User: One serine catches my eye on this target, a regulatory LuxR family protein from Umboniibacter. It sits in a loop just ahead of a helix, and an aspartate on a small three-dimensional binder reaches both its side chain and its backbone. I want to learn what makes a binder better here. The target sequence is: MGHSRISTLICSNSALMAQGISVAIDALFNQVSNVCLTPHYENQRPTIAAYPLVIIDSGSDFCDKIMEELNRTKTNRTTIFIIGEQWAIEPEFPFHAIERDIELKRFEEVIRHVVSAKYDVRERPADLTKMQEEVVHLVVQGMVNKEIARQLAISEATVRTHLTAIYRRLRVKNRTEAAVVAREYFIAHGH
The 65-residue starting binder is: SSRKEELREIMLELYEAVGPKKVYEDFERALDNGASVQYLEDFASDILEVYSEKYPQVAYLQNLV

Predicted structure:
């Protein structure tokens, strides 16, 4: 039923960087409401501490002013990440540090870990490829790997590899959970 | 086509590095039987998603699919 959403404020001197962070957050969670605060922000400036999640791309006068505002604000309802540790105005609030050269997959893992622990947010399940849909459809019909391999004219080793990828995308631990989640997936995608 | 041959080269490089013989044979059979580019891309993507995590030295191959 319904997907959790989390309001995220992304602060950066670079609109491109802010957009890149926004896309990464959107990929993690269904129906995420992101606002990018940059020097050329055209809307009424948001109240930063009103956001449950704030991500600051450090290393600019613009973001130093953001940190100064946060130093004067009660932040106990806000989870704050700072990318890089480059500031003229030292943060006096609790935050999670992220290395500037962090890999995207690791960035996603760090955000997911902290956010899932603090907010009841369901991660967005990845769409399955057509190949994965074919394999998992046969699982839902109750076929064992040998039967699936025969049906698709591939080896059982290849079936197991496809299933491993499917389990990861559906965020399930085993075949039984996969069958349950796959039925919901097919309903949601018009099967 | 040129894309199908690129995918063959990627899967061959994976096989030579970490040896999933049955998986490579299945890929090559599908290619020889005229499977579509999309089918072969999906196949390679699934395999590389799993093998890139298990064997970081071949993870760069995932970017080519």
């Amino acid at each position: 039923m319904g997907h959790s959403r989390i309001s995220t404020l992304i602060c950066s001197n670079s609109a491109l960087m802010a957009q890149g962070i926004s896309v990464a957050i959107d990929a993690l969670f269904n129906q995420v409401s992101n606002v990018c605060l940059t020097p050329h922000y055209e809307n009424q400036r948001p109240t930063i501490a009103a956001y449950p999640l704030v991500i600051i791309d450090s290393g600019s006068d613009f973001c130093d002013k953001i940190m100064e505002e946060l130093n004067r604000t009660k932040t106990n309802r806000t989870t704050i990440f700072i990318i890089g540790e480059q500031w003229a105005i030292e943060p006096e609030f609790p935050f999670h540090a992220i290395e500037r050269d962090i890999e995207l997959k690791r960035f996603e893992e760090v955000i997911r870990h902290v956010v899932s622990a603090k907010y009841d947010v369901r991660e967005r399940p990845a769409d399955l490829t057509k190949m994965q849909e074919e394999v998992v459809h046969l699982v839902v019909q109750g076929m064992v790997n040998k039967e699936i391999a025969r049906q698709l004219a591939i080896s059982e080793a290849t079936v197991r590899t496809h299933l491993t990828a499917i389990y990861r995308r559906l965020r399930v631990k085993n075949r039984t959970e996969a069958a349950v989640v796959a039925r919901e997936y097919f309903i949601a995608h018009g099967h | 086509s040129s894309r199908k041959e690129e995918l063959r080269e990627i899967m061959l490089e994976l096989y030579e590095a970490v040896g999933p013989k049955k998986v490579y044979e299945d890929f090559e059979r599908a290619l020889d039987n005229g499977a579509s580019v999309q089918y072969l891309e999906d196949f390679a993507s699934d395999i590389l998603e799993v093998y890139s995590e298990k064997y970081p030295q071949v993870a760069y191959l995932q970017n080519l699919v």

Expert: That serine is the target's Ser155, and the aspartate is the binder's Asp26, on its second helix. Asp26 also touches Ile154 and hydrogen-bonds to Thr158. Most other contacts come from the binder's third helix. There, Tyr39 and Phe43 lie against the target's Met131, Asp46 meets Gln132 and His162, and Ile47, Val50 and Tyr51 cover Thr161. Glu49 and Glu53 pair with Arg169 and Arg168. Nobody has made or tested any binder discussed here; the structures and the binding effects are all computed. The starting binder is our first baseline, and a mutation joins the baseline only if it is predicted to improve binding.

User: Assume F43N and D46Q were introduced together. Is binding to the target predicted to drop?

Expert: Yes, it's predicted to drop, and by a lot. In the baseline, Phe43 rests on the target's Met131 and Thr158, while Asp46 hydrogen-bonds to Gln132 and His162 and also touches Ala165. With both mutations, the model no longer settles on a reliable placement for the binder, so there are no new contacts to read. One likely factor is that asparagine is smaller and more polar than phenylalanine, a poor match for Met131. The two mutations came together, though, so neither can be blamed alone. The baseline stays as it was.

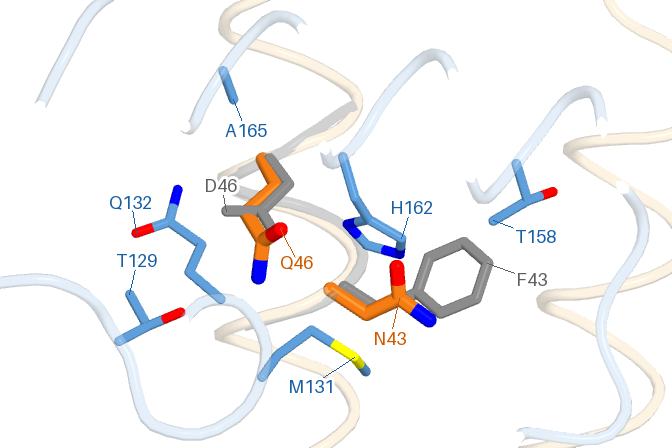
D46Q and F43N near the target's Thr129, Met131, Gln132, Thr158, His162 and Ala165, with old side chains gray, new ones orange and target residues blue. Each close-up shows one of several predicted models, with close polar atoms joined by dashes; the description keeps to bonds found in a majority of the models.

User: Next, Asp26. Is the binder predicted to be a worse binder after D26E than the baseline is?

Expert: Yes, it's predicted to bind much worse. Asp26 holds Ser155 by side chain and backbone, bonds to Thr158 and touches Ile154. With glutamate, the model finds no dependable binding position. The charge is the same, so the extra length is the likelier problem. The baseline keeps Asp26.

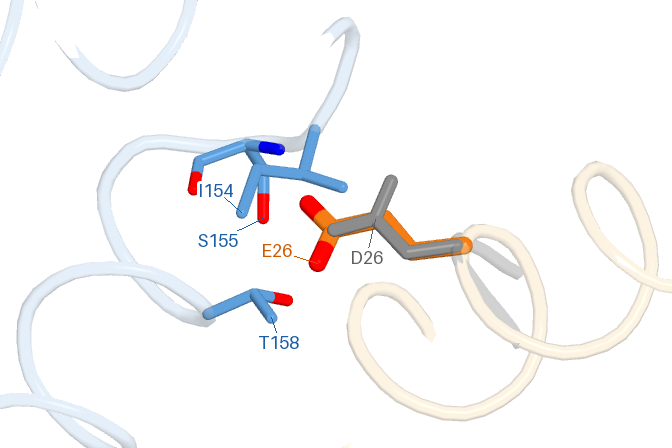
D26E beside the target's Ile154, Ser155 and Thr158.

User: I'm curious whether D26S is predicted to leave the target bound more firmly than the baseline does.

Expert: No, far less firmly, by prediction. Serine can still form hydrogen bonds, but it is shorter than aspartate and has no charge. Either loss could matter, and this mutant can't separate them. Again the predicted pose is too uncertain to show what replaces the contacts with Ile154, Ser155 and Thr158. The mutation is dropped.

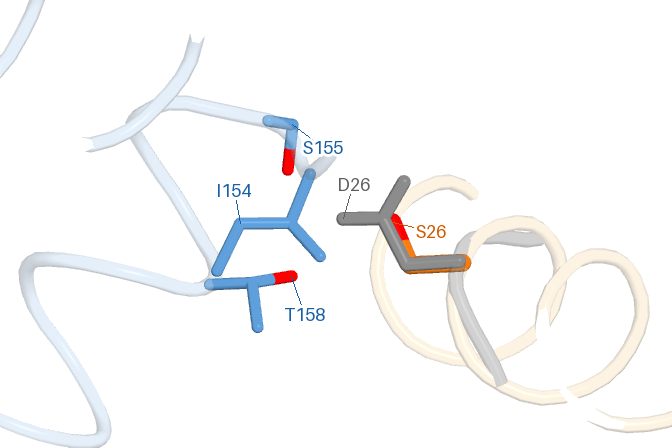
D26S beside the target's Ile154, Ser155 and Thr158.

User: Assume D26Y were introduced instead, putting a large aromatic ring there. Is binding predicted to drop?

Expert: Yes, it's predicted to drop sharply. Tyrosine brings bulk and a hydroxyl group but no negative charge, and the model can't place this mutant with any confidence either. The likely reading is that a big ring is a poor substitute for a compact, charged group beside Ser155 and Thr158. Asp26 stays in the baseline.

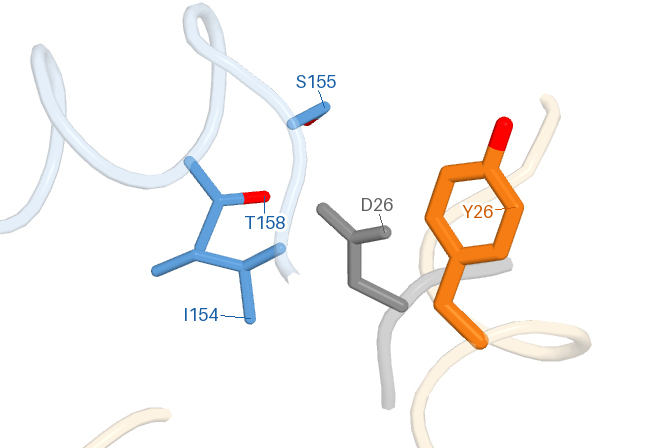
D26Y beside the target's Ile154, Ser155 and Thr158.

User: Back to the third helix, with one mutation at position 46 this time. Is the binder predicted to be a worse binder after D46T?

Expert: No, it's predicted to bind better. Asp46 hydrogen-bonds to the target's Gln132 and His162 and rests against Ala165. Thr46 keeps the hydrogen bond to Gln132 and still touches His162, but its bond to His162 and its contact with Ala165 are gone. So the modelled gain comes with fewer contacts, and the contacts don't explain it. They do show that a small, uncharged side chain can serve here. D46T joins the baseline.

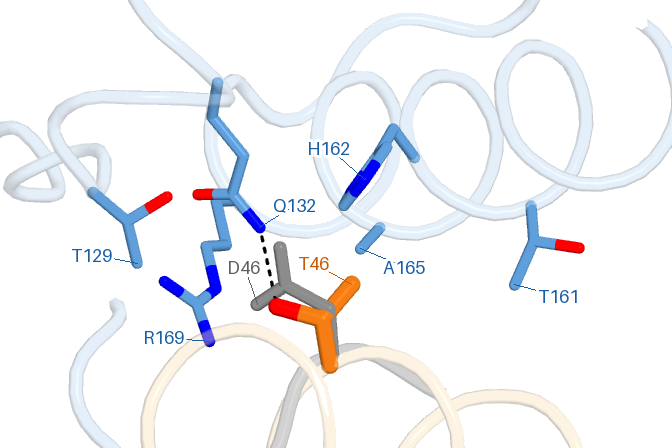
D46T near the target's Thr129, Gln132, Thr161, His162, Ala165 and Arg169.

User: With Thr46 in place, does Y39R leave the target bound more firmly than the new baseline does, as far as the model can tell?

Expert: Yes, more firmly, by prediction. Tyr39, near the start of the third helix, lies against the target's Met131. Arg39 gives up that contact and forms a salt bridge with Glu134 instead. Pairing a positive side chain with the target's negative one is a plausible source of the gain. Y39R is carried forward.

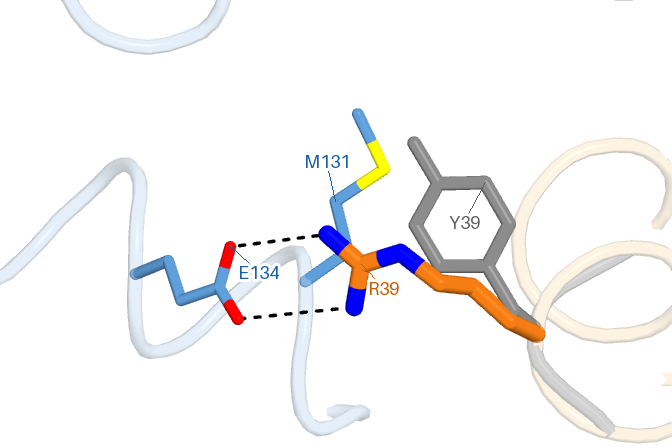
Y39R near the target's Met131 and Glu134.

User: Assume K22E were introduced on that baseline, reversing a charge on the second helix. Is binding predicted to drop?

Expert: No, it's predicted to rise. Lys22 touches only the target's Ser155; Glu22 touches Ser155 and Ala157. That is a slightly wider contact, but neither target residue is charged, so the contacts give no clear reason for a charge reversal to help. K22E joins D46T and Y39R in the baseline.

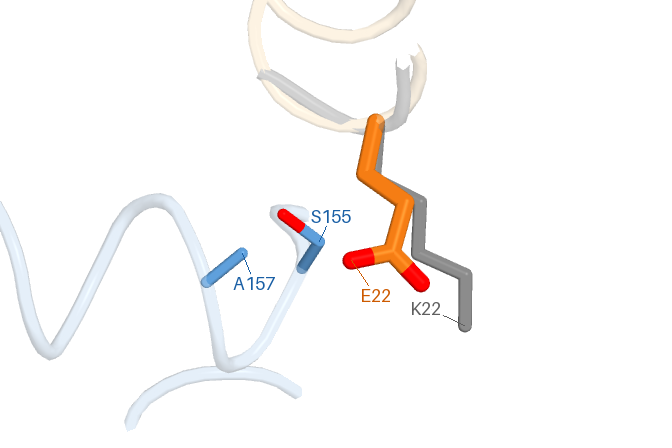
K22E near the target's Ser155 and Ala157.

User: Now D26N, which is nearly the same size as aspartate but has no charge. Is this mutant predicted to be a worse binder than the baseline?

Expert: Yes, it's predicted to bind much worse. Asparagine is the closest match to aspartate in size, yet the model again loses its grip on where the binder sits. Since size barely changes, the missing negative charge is the natural suspect. Set beside the D26E result, this suggests that both the charge and the short reach of aspartate matter. The baseline is unchanged.

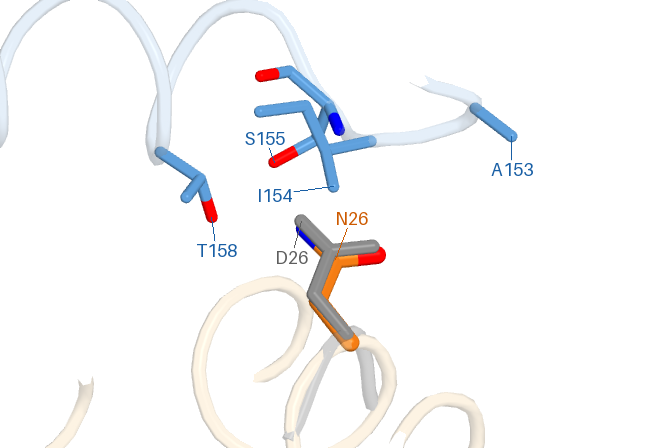
D26N near the target's Ala153, Ile154, Ser155 and Thr158.

User: I'd appreciate your insight on a pair at the edges: do R29T and S45T together leave the target bound more firmly than the baseline does, by prediction?

Expert: No, about as firmly. Arg29, on the second helix, only grazes the target's Ala153, and Thr29 loses even that. Position 45, on the third helix, has a marginal contact with Arg169 both before and after. Elsewhere, Arg39 now also touches Met131. With so little at stake at either position, a level result is unsurprising, though the pair can't show whether two small effects cancel. Neither mutation is kept.

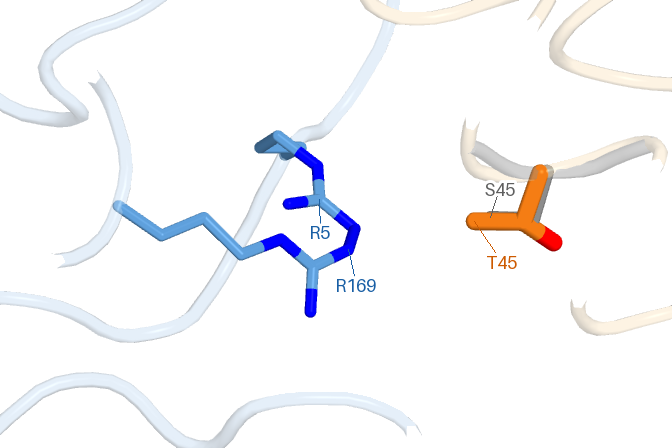
S45T near the target's Arg5 and Arg169.

User: D26E was first tried on the starting binder. Assume it were introduced on the present baseline, with Glu22, Arg39 and Thr46. Is binding predicted to drop?

Expert: Yes, it's predicted to drop by a lot, as before. Asp26 still makes the same contacts with Ile154, Ser155 and Thr158, and glutamate again leaves the model without a trustworthy pose. The three accepted mutations don't make the longer side chain tolerable. Asp26 remains.

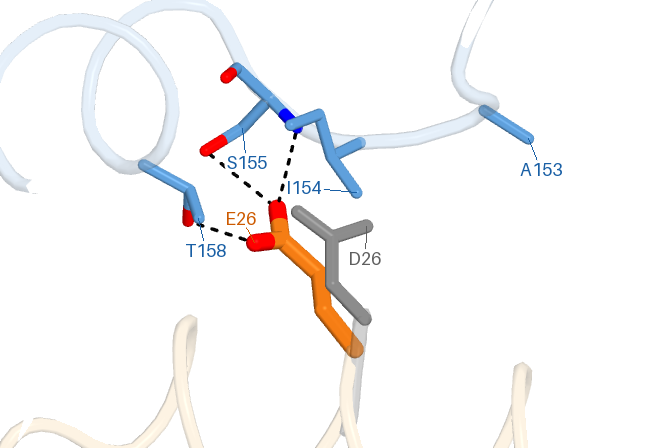
D26E near the target's Ala153, Ile154, Ser155 and Thr158.

User: Consider Q38E and E49D together on the third helix. Is the binder predicted to be worse after them than the baseline is?

Expert: No, it's predicted to bind better. Position 38 has no steady contact with the target before or after. Glu49 forms salt bridges with the target's Arg168 and Arg169; with the shorter Asp49 those are gone, and the residue's own backbone hydrogen-bonds to Arg168. Nearby, Asp42 gains hydrogen bonds to Thr129 and to the backbone of Lys130, and Arg39 touches Met131 again. Those new contacts may contribute, but the gain belongs to the pair, and neither mutation can claim it alone. Both enter the baseline.

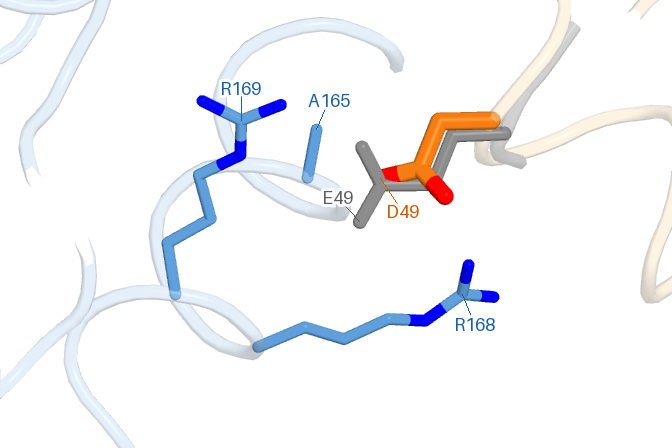
E49D near the target's Ala165, Arg168 and Arg169.

User: I'm curious whether K21E and F43M together leave the target more firmly bound than this baseline does, by prediction.

Expert: No, just about as firmly. Lys21, on the second helix, doesn't steadily touch the target, and neither does Glu21. Phe43 now covers the target's Met131, Thr158 and His162, while Met43 keeps only Met131. The contacts of Ile47 and Tyr51 with Thr161 also disappear. Methionine is still greasy, which may be why the lost contacts cost so little in the model. The baseline doesn't change.

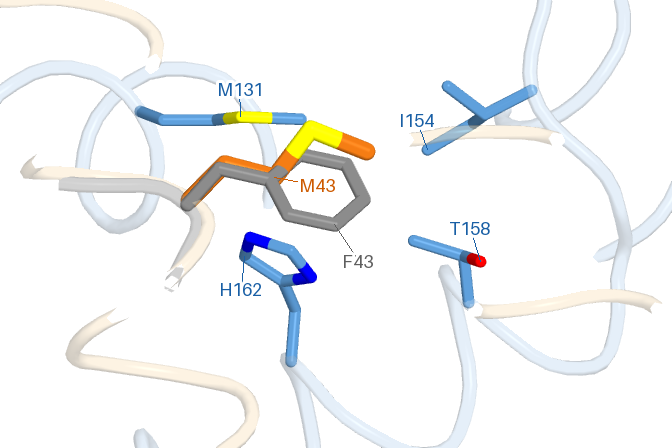
F43M near the target's Met131, Ile154, Thr158 and His162.

User: Assume F43M were paired with L12K instead, on the first helix. Is binding predicted to drop?

Expert: No, it's predicted to stay level. Position 12 has no steady contact with the target as leucine or as lysine. Met43 behaves as in the previous pair: it keeps Met131 and loses Thr158 and His162, and Ile47 and Tyr51 again let go of Thr161. The baseline keeps Leu12 and Phe43.

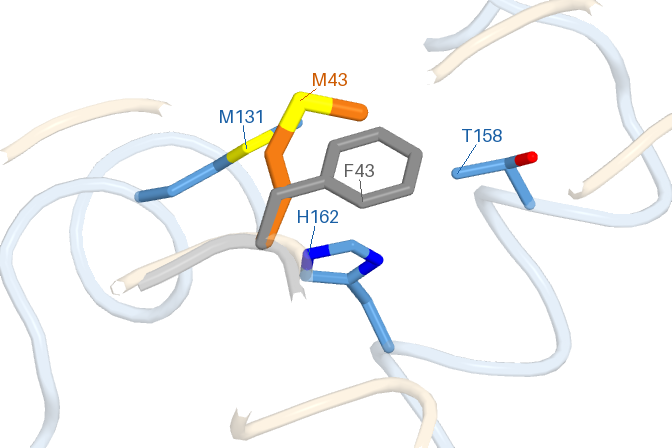
F43M near the target's Met131, Thr158 and His162.

User: And F43M by itself? Is that mutant predicted to be a worse binder than the baseline?

Expert: No, it's predicted to bind about the same. Met43 again touches only Met131. Ile47 loses Thr161, but this time Tyr51 keeps it. This isolates the swap: a flexible, nonpolar methionine appears to stand in for the aromatic ring without a clear gain or loss. It also suggests that K21E and L12K add little of their own. Phe43 stays.

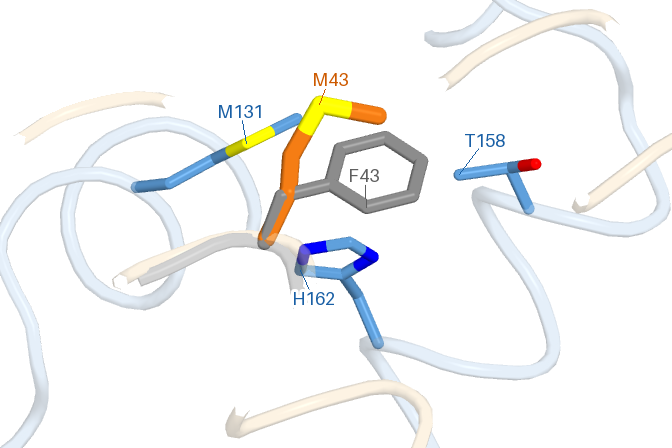
F43M alone, near the target's Met131, Thr158 and His162.

User: One more look at D26E, now that Glu38 and Asp49 are in the baseline. Does it leave the target bound more firmly, by prediction?

Expert: No, far less firmly. This is the third background for the same mutation, and the model once more fails to place the binder reliably. Asp26's contacts with Ile154, Ser155 and Thr158 are the same in all three baselines, so its importance doesn't seem to depend on the mutations around it. The baseline stands.

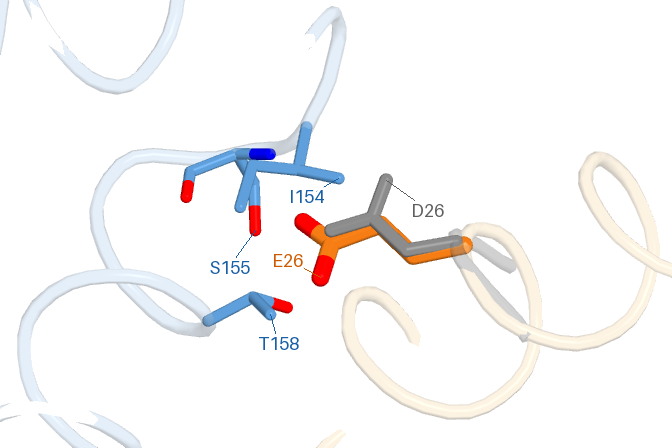
D26E beside the target's Ile154, Ser155 and Thr158.

User: Assume Q57E were introduced, out on the fourth helix. Is binding predicted to drop?

Expert: No, it's predicted to stay level. Neither Gln57 nor Glu57 has a steady contact with the target, so a new negative charge there has no partner in the model. The mutation isn't adopted.

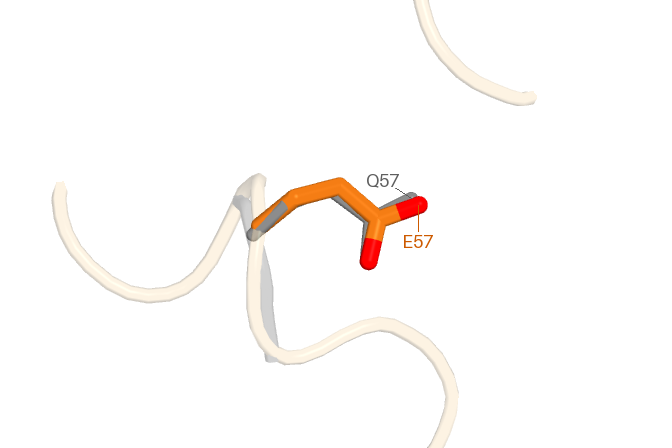
Q57E on the binder, with no target residue close enough to be drawn.

User: Which binder comes out best overall, then?

Expert: The baseline that carries K22E, Q38E, Y39R, D46T and E49D. It is predicted to bind much better than the starting binder, and its modelled interface is confident. Its sequence is: SSRKEELREIMLELYEAVGPKEVYEDFERALDNGASVERLEDFASTILDVYSEKYPQVAYLQNLV

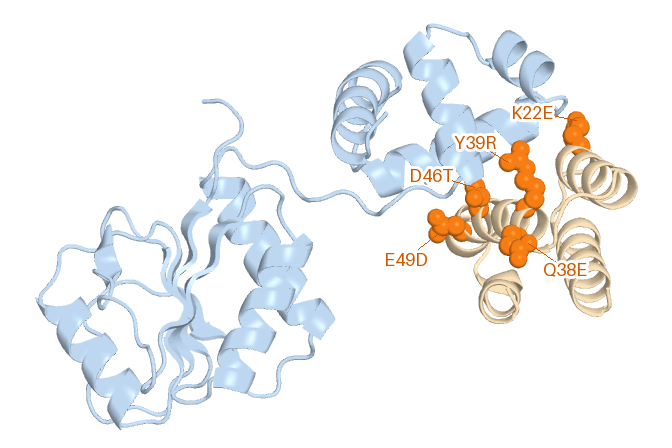
The whole final complex, with the target in pale blue, the binder in pale orange and the side chains that differ from the start as orange spheres.

User: So what does this target want from a binder?

Expert: Above all, the predictions favor aspartate at position 26, facing Ile154, Ser155 and Thr158. Glutamate, serine, tyrosine and asparagine are all predicted to be far worse there, so the position seems to need a side chain that is both short and negatively charged.

Along the third helix, the needs change with the neighbor. Position 39 favors a positive arginine, which can pair with the target's Glu134. Position 43 wants a sizeable nonpolar side chain against Met131; phenylalanine and methionine are predicted to be about equal, while asparagine appears only in a pair that fails badly, so the case against it is suggestive. Position 46 favors a small, neutral threonine near Gln132 and His162 over aspartate, though the contacts don't say why. Aspartate at 49 looks favorable only as part of a pair with Q38E.

Several positions carry contacts in the final model but were never varied: Asp42 by Thr129 and Lys130, Ile47, Val50 and Tyr51 around Thr161, and Glu53 with Arg168. Keeping their present character, acidic at 42 and 53 and nonpolar or aromatic between them, is the cautious choice.

On the second helix, glutamate at 22 is favored over lysine for reasons the contacts leave open. Positions that hardly meet the target, such as 12, 21 and 57, offer little predicted gain. What to avoid most is any replacement of Asp26, and, more tentatively, a small polar residue where Phe43 meets Met131.